Client: The target is ribose 1,5-bisphosphate phosphokinase from Pseudomonadota: MPRLIAMLGPSGAGKDSLLDYARARMPDLYIQKRVITRPPHPDSEDYISVDDAGFAAMDAAGEFLFRWQAHGVAYGIPSACLDAMADGRVAVFNGSRSAFPRMREARPDLEGVWIEVSVDILASRLAERGRESLDDITKRLLRQAPLPPEGATVISNNGALEDAGNALVEFLSP

The starting minibinder is: MKRDEKLSKRAEKLYDKTIDKMDENENNPKKSAKLYSIAAQTLILIFKILVMDDDEYELLDEYEETLKKLEKAFN

The predicted pose of the binder on its target:
């Protein structure tokens, strides 16, 4: 059965590496690049870069399944992923934690997978380096760690890439 | 290496240096307080980068400027 899935999670969670792992093992997986009005940059992730006028033209032509804005930049998920789904393929894209609830309201069949990295491990390493007086700051930061959006499946990426990668492949499998 | 990963590693390097310098200056209250402030702000910055969402890339400009100021204050 065709499925539409948003990859979610903090930037430190390794989402792109897990998608690469899954792509290598799932030849029918459709990975939809986002359209972003940010100019391309060597240190940036892989996306389809357009200017504001190009984005507006695509929007006017009905080419986006989802679109949103963050920090002065427009983001779009091309409706081309619907064609892949009509062919029976699973489609996946890099999502947005903050936009995911609205995407689900617009398309209730949208699924989410939250890639979780243990903030506790990083915080513990930094706290061990720091003085006792930094412990209160560390504890406050841990309480502020982002939580998965409601309804998202959680995959922990705290160990070997293969463990989280195999869990992702299993989740994405029909 | 992606920009957020590069910035995070650069921030962790400053944090480690700052902690080492605090150890060297335990008997200098004014210098220790300055170094503590740098360490605390750097710790917060590292966390902000780590938990950043994929559509928050533009925050890296602000975070990099903050890190530059902290690096200058350390020196």
């Amino acid at each position: 059965m065709p499925r539409l899935i948003a990859m979610l999670g903090p930037s430190g969670a390794g989402k792109d590496s897990l998608l690469d792992y899954a792509r290598a093992r799932m030849p029918d997986l459709y990975i939809q690049k986002r359209v972003i009005t940010r100019p391309p940059h060597p240190d940036s992730e892989d996306y389809i870069s357009v200017d504001d006028a190009g984005f507006a033209a695509m929007d006017a032509a009905g080419e986006f399944l989802f679109r949103w804005q963050a920090h002065g930049v427009a983001y779009g998920i091309p409706s081309a992923c619907l064609d892949a789904m009509a062919d029976g393929r699973v489609a996946v894209f890099n999502g947005s934690r903050s936009a995911f609830p609205r995407m689900r309201e617009a398309r209730p069949d949208l699924e989410g997978v939250w890639i979780e990295v243990s903030v506790d491990i990083l915080a513990s390493r930094l706290a061990e380096r720091g003085r006792e007086s930094l412990d209160d700051i560390t504890k406050r930061l841990l309480r502020q760690a982002p939580l998965p959006p409601e309804g998202a499946t959680v995959i922990s990426n705290n160990g070997a890439l293969e463990d989280a990668g195999n869990a992702l492949v299993e989740f994405l499998s029909p | 290496m992606k920009r957020d990963e590069k910035l995070s590693k650069r921030a962790e390097k400053l944090y480690d240096k700052t902690i080492d310098k605090m150890d060297e200056n335990e008997n200098n209250p004014k210098k220790s307080a300055k170094l503590y402030s740098i360490a605390a702000q750097t710790l917060i910055l590292i966390f902000k980068i780590l938990v950043m969402d994929d559509d928050e890339y533009e925050l890296l400009d602000e975070y990099e400027e903050t890190l530059k100021k902290l690096e200058k204050a350390f020196n």

Where do they meet?

Consultant: The binder's first two helices lie against target residues including Arg129, Arg131, Leu134 and Leu141. Its following loop, residues 52–56, sits near the target's Ser11, Lys15 and Ser96, and its third helix reaches Arg38 and His71. All structures and outcomes here are computed predictions, not laboratory measurements.

Client: What do D16N and E26Q do?

Consultant: The candidate ranks level with the parent, which stays. The amides give up salt bridges to the target's Arg129 and Arg131, so those charge pairs seem dispensable.

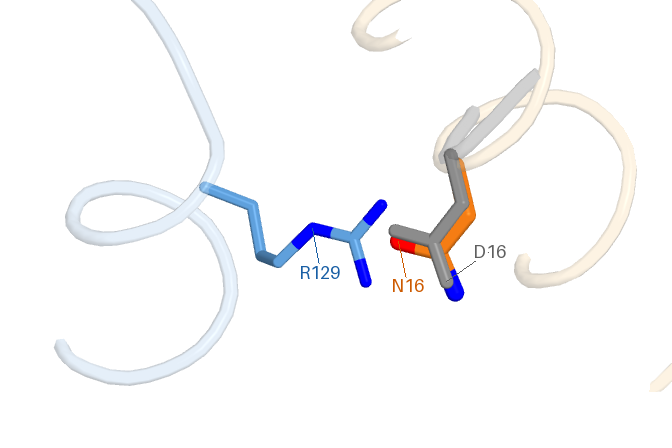
D16N beside the target's Arg129, with old side chains gray, new ones orange and target residues blue. Only one of the repeated predictions is pictured each time, with dashes for its possible hydrogen bonds; only those that persist from model to model count as bonds in the text.

Client: And Y36F, in the second helix?

Consultant: Predicted binding is essentially unchanged, and Tyr36 stays. Phenylalanine loses the hydrogen bond to the target's Ser133 backbone but still rests against Ser133 and Leu134, suggesting the hydroxyl adds little.

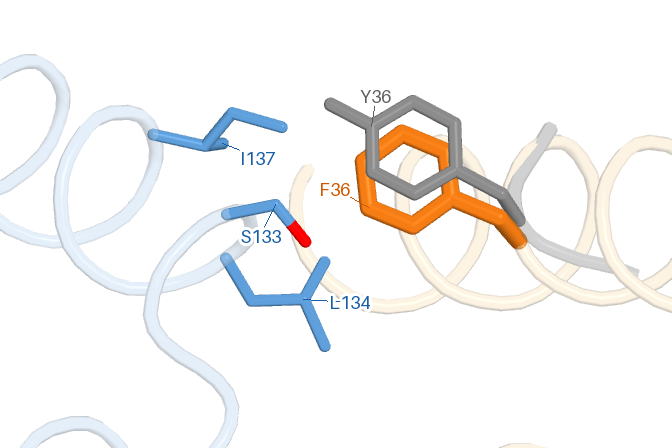
Y36F with the target's Ser133, Leu134 and Ile137.

Client: What about D16E?

Consultant: The modelled interaction holds steady, so the parent remains. Glutamate keeps the charge but makes no lasting contact, again suggesting that the bridge to the target's Arg129 is optional.

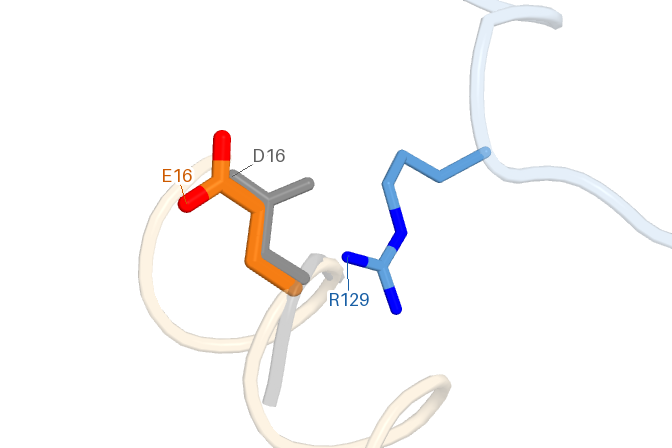
D16E near the target's Arg129.

Client: K6R with D16I?

Consultant: This candidate ranks higher and becomes the parent. Arg6 preserves lysine's salt bridge to the target's Asp43, while Ile16 only grazes Arg129. Farther away, the binder's Val51 and Asp53 gain polar contacts with the target's Arg97, and Asp53 with Ser96. Those may help, but neither mutation can be credited alone.

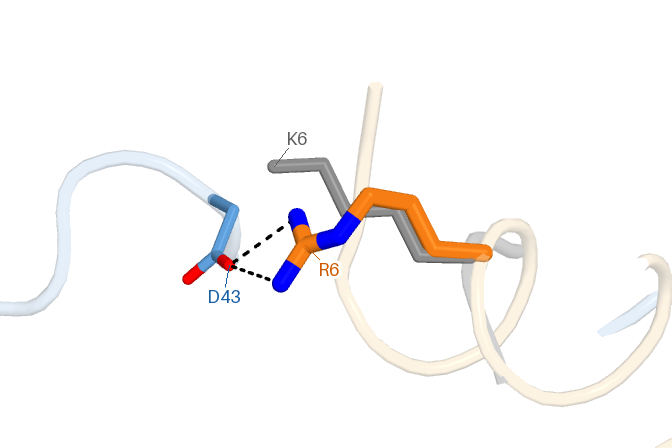
K6R beside the target's Asp43.

Client: How do M22V and I44A fare?

Consultant: They are predicted to impair binding severely and are dropped. In the parent, Met22 lies against the target's Arg131 and Ile44 against Leu141. Both side chains shrink, but the candidate cannot be placed reliably, leaving the cause unresolved.

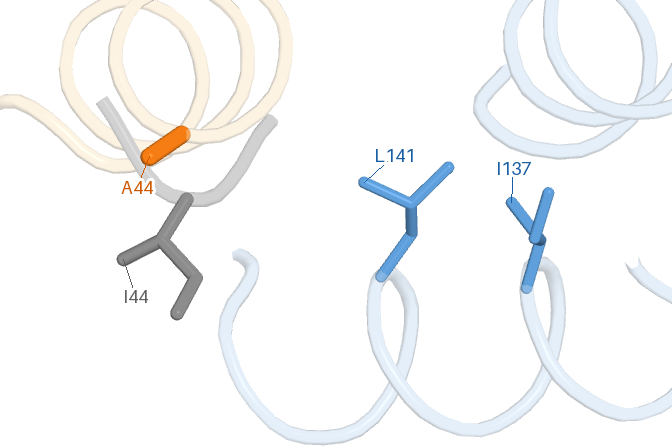
I44A with the target's Ile137 and Leu141.

Client: What happens with D54Q, in the loop?

Consultant: The modelled interaction gets stronger, making this the parent. Aspartate forms a salt bridge with the target's Lys15. Glutamine instead hydrogen-bonds to the backbone of Met7 and Gly9 and nestles among Leu8, Lys15, Gly95 and Ser96. Its longer reach and ability to donate hydrogen bonds probably suit this pocket, outweighing some contacts lost by the binder's Val51 and Asp53.

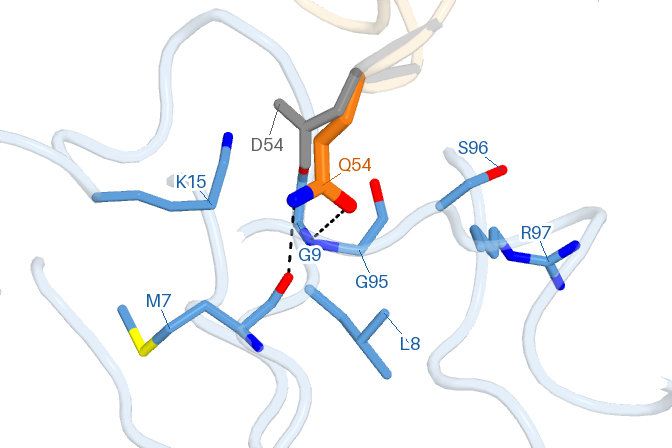
D54Q among the target's Met7, Gly9, Lys15 and Ser96.

Client: Then Q54R plus E56I?

Consultant: That is expected to be a much weaker binder, so the parent stands. Arg54 abandons glutamine's pocket for the target's Ser11 and His71, while Ile56 moves from His71 to Ser11. Arginine may be too long and too positive beside the target's Lys15, though either mutation could drive the rearrangement.

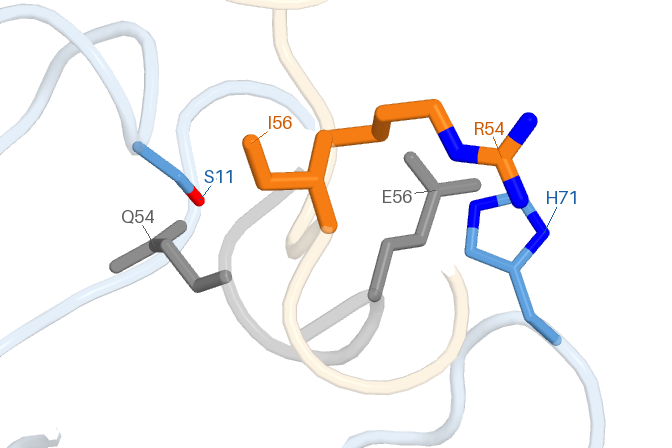
Q54R and E56I with the target's Ser11 and His71, the old binder overlaid on the new pose.

Client: R3M and I19F, in the first helix?

Consultant: The pair ranks far lower and is discarded. The parent's Arg3 makes a backbone hydrogen bond with the target's Asp43, and Ile19 touches Gly130. Phenylalanine might crowd that target loop, but with no dependable pose and simultaneous mutations, this is a guess.

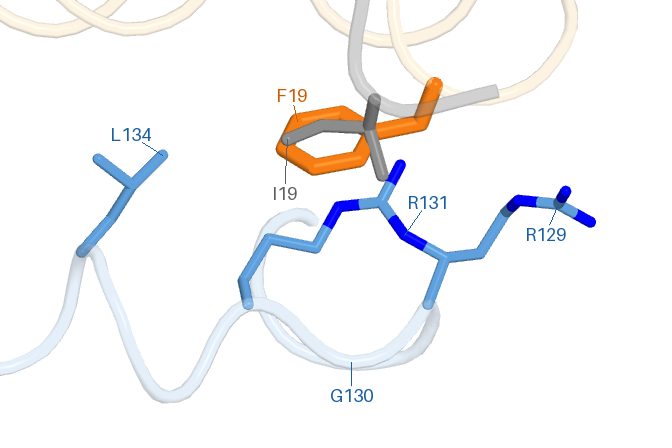
I19F near the target's Arg129, Gly130, Arg131 and Leu134.

Client: What does D53E do?

Consultant: By the model, it is far less likely to bind, so Asp53 stays. Glutamate retains contact with the target's Arg97 but loses the bond to Ser98's backbone. Next door, the binder's Gln54 lets go of the target's Met7, Leu8 and Gly9. The extra methylene apparently unsettles the loop's fit.

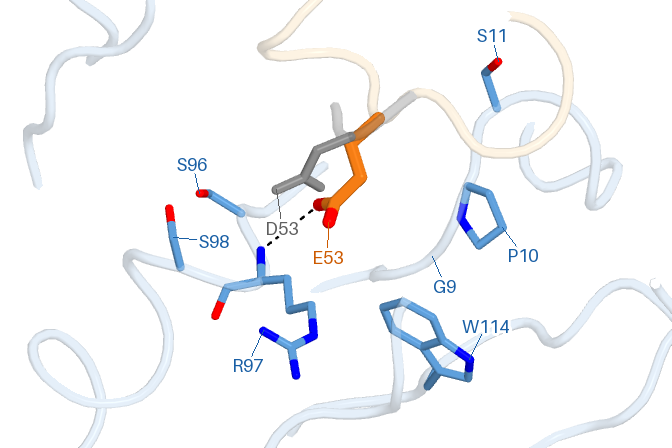
D53E with the target's Ser96, Arg97 and Ser98.

Client: And E56R with L59K?

Consultant: The modelled interaction gets much weaker, and neither is kept. Both original residues lean on the target's His71. Arg56 adds a hydrogen bond there, but Lys59 disengages, and binder helix contacts with the target's Leu126 and Leu141 disappear. Added positive charge near a site rich in basic residues could be responsible, though the mutations aren't separated.

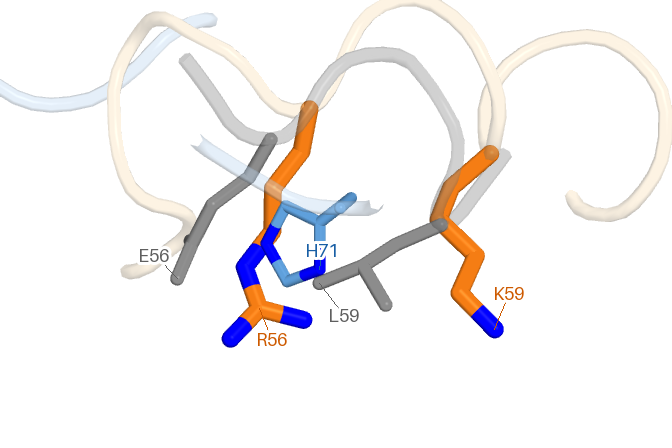
E56R and L59K around the target's His71.

Client: How about I44D?

Consultant: It ranks about the same, leaving Ile44 in place. Aspartate gives up the target's Leu141 and merely brushes Arg140. That hydrophobic contact seems unnecessary, so its loss alone is a doubtful explanation for the M22V and I44A result.

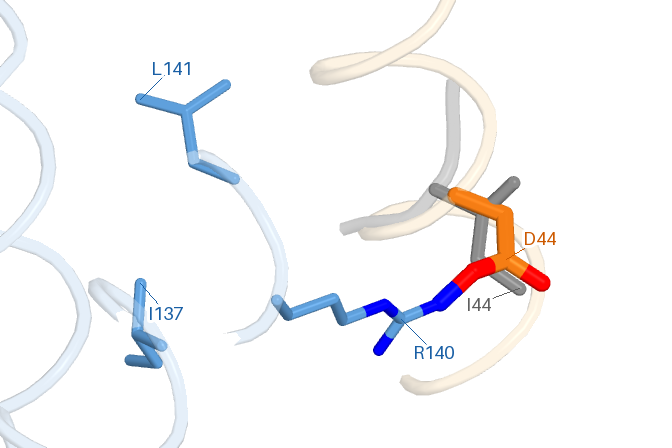
I44D with the target's Ile137, Arg140 and Leu141.

Client: V51W, at the end of the second helix?

Consultant: It is predicted to improve binding and joins the parent. Valine reaches only the target's Pro146. Tryptophan also covers Pro10, Val117, Gln144 and Ala145, and hydrogen-bonds to Leu141's backbone. The indole plausibly fills a largely nonpolar hollow while its NH finds a partner.

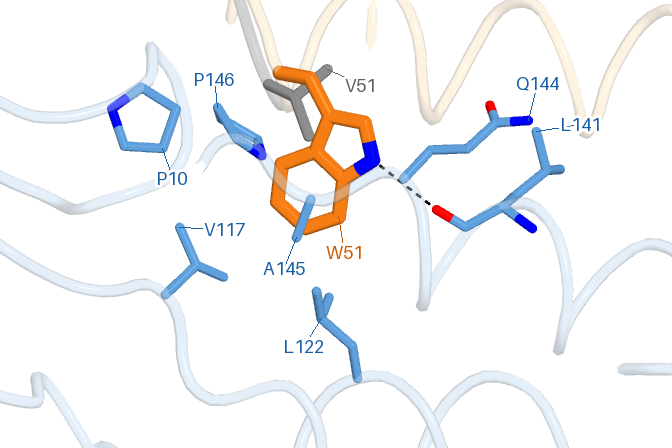
V51W among the target's Pro10, Val117, Leu141 and Pro146.

Client: What about E58Q, in the third helix?

Consultant: The ranking hardly moves, and Glu58 stays. Glutamine loses the salt bridge to the target's Arg38 but still touches Val73. Either that bridge matters little, or small gains by the binder's Met52 and Glu56 offset it.

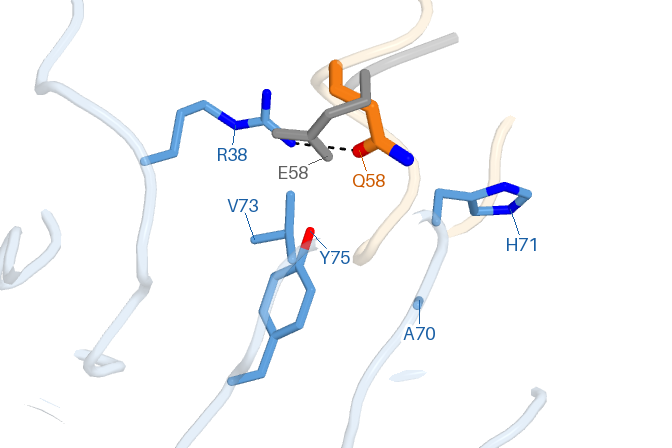
E58Q with the target's Arg38 and Val73.

Client: And Y57F?

Consultant: Expected binding is comparable, so the parent is unchanged. Both rings sit against the target's Arg38, His41 and Ser44, and the hydroxyl appears expendable.

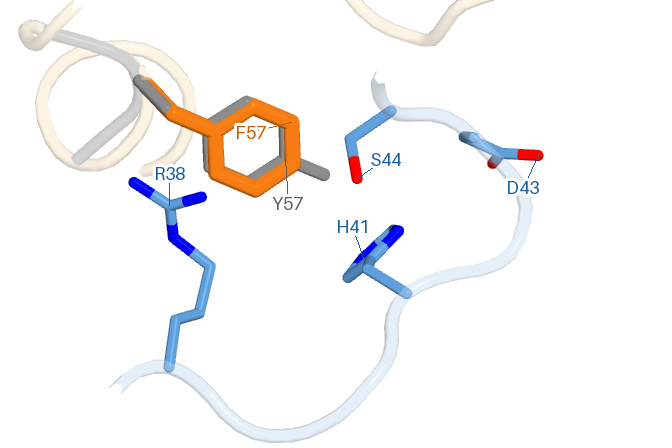
Y57F with the target's Arg38, His41 and Ser44.

Client: A39V together with Q54H?

Consultant: This candidate is expected to be a weaker binder and is set aside. Val39 meets the target's Leu134 more fully than alanine does. His54 stays near the target's Lys15 and Asn94 but loses glutamine's hydrogen bonds to Met7, Gly9 and Asn94, while the binder's Asp53 releases Ser98. A rigid ring may be unable to mimic the amide, although A39V could contribute.

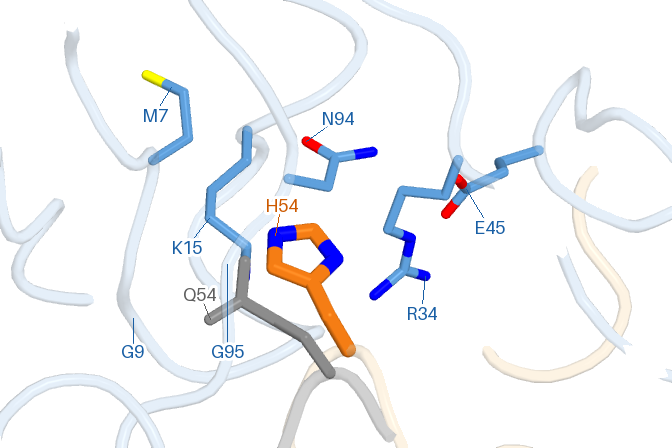
Q54H with the target's Met7, Gly9, Lys15 and Asn94.

Client: Which design is best overall?

Consultant: The one carrying K6R, D16I, V51W and D54Q, which ranks far higher than the start and has a confidently predicted interface: MKRDERLSKRAEKLYIKTIDKMDENENNPKKSAKLYSIAAQTLILIFKILWMDQDEYELLDEYEETLKKLEKAFN

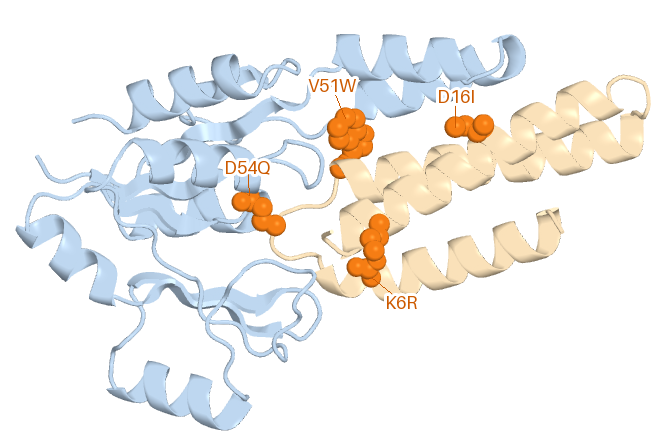
The final complex, with the target pale blue, the binder pale orange and mutated side chains as orange spheres.

Client: So what does this target want from a binder?

Consultant: The predictions favor a precise fit around binder positions 51–54. Position 51 suits a large aromatic that can donate a hydrogen bond, between the target's Pro10, Leu141 and Pro146. Position 53 suits a short aspartate against the target's Arg97 and Ser98, and position 54 a glutamine reaching the backbone of Met7 and Gly9. Arg6 and Ile16 are favored as a pair. The binder's Leu43, Phe47 and Asp55 also sit in the interface, but their importance is untested.

The model tolerates losing the salt bridges at binder positions 16, 26 and 58, the hydroxyls at 36 and 57, and the hydrophobic side chain at 44. It argues most directly against lengthening Asp53. It also disfavors the candidates that replace Gln54, put positive charges at 56 and 59, shrink 22 and 44, or combine R3M with I19F, though each of those warnings rests on paired mutations.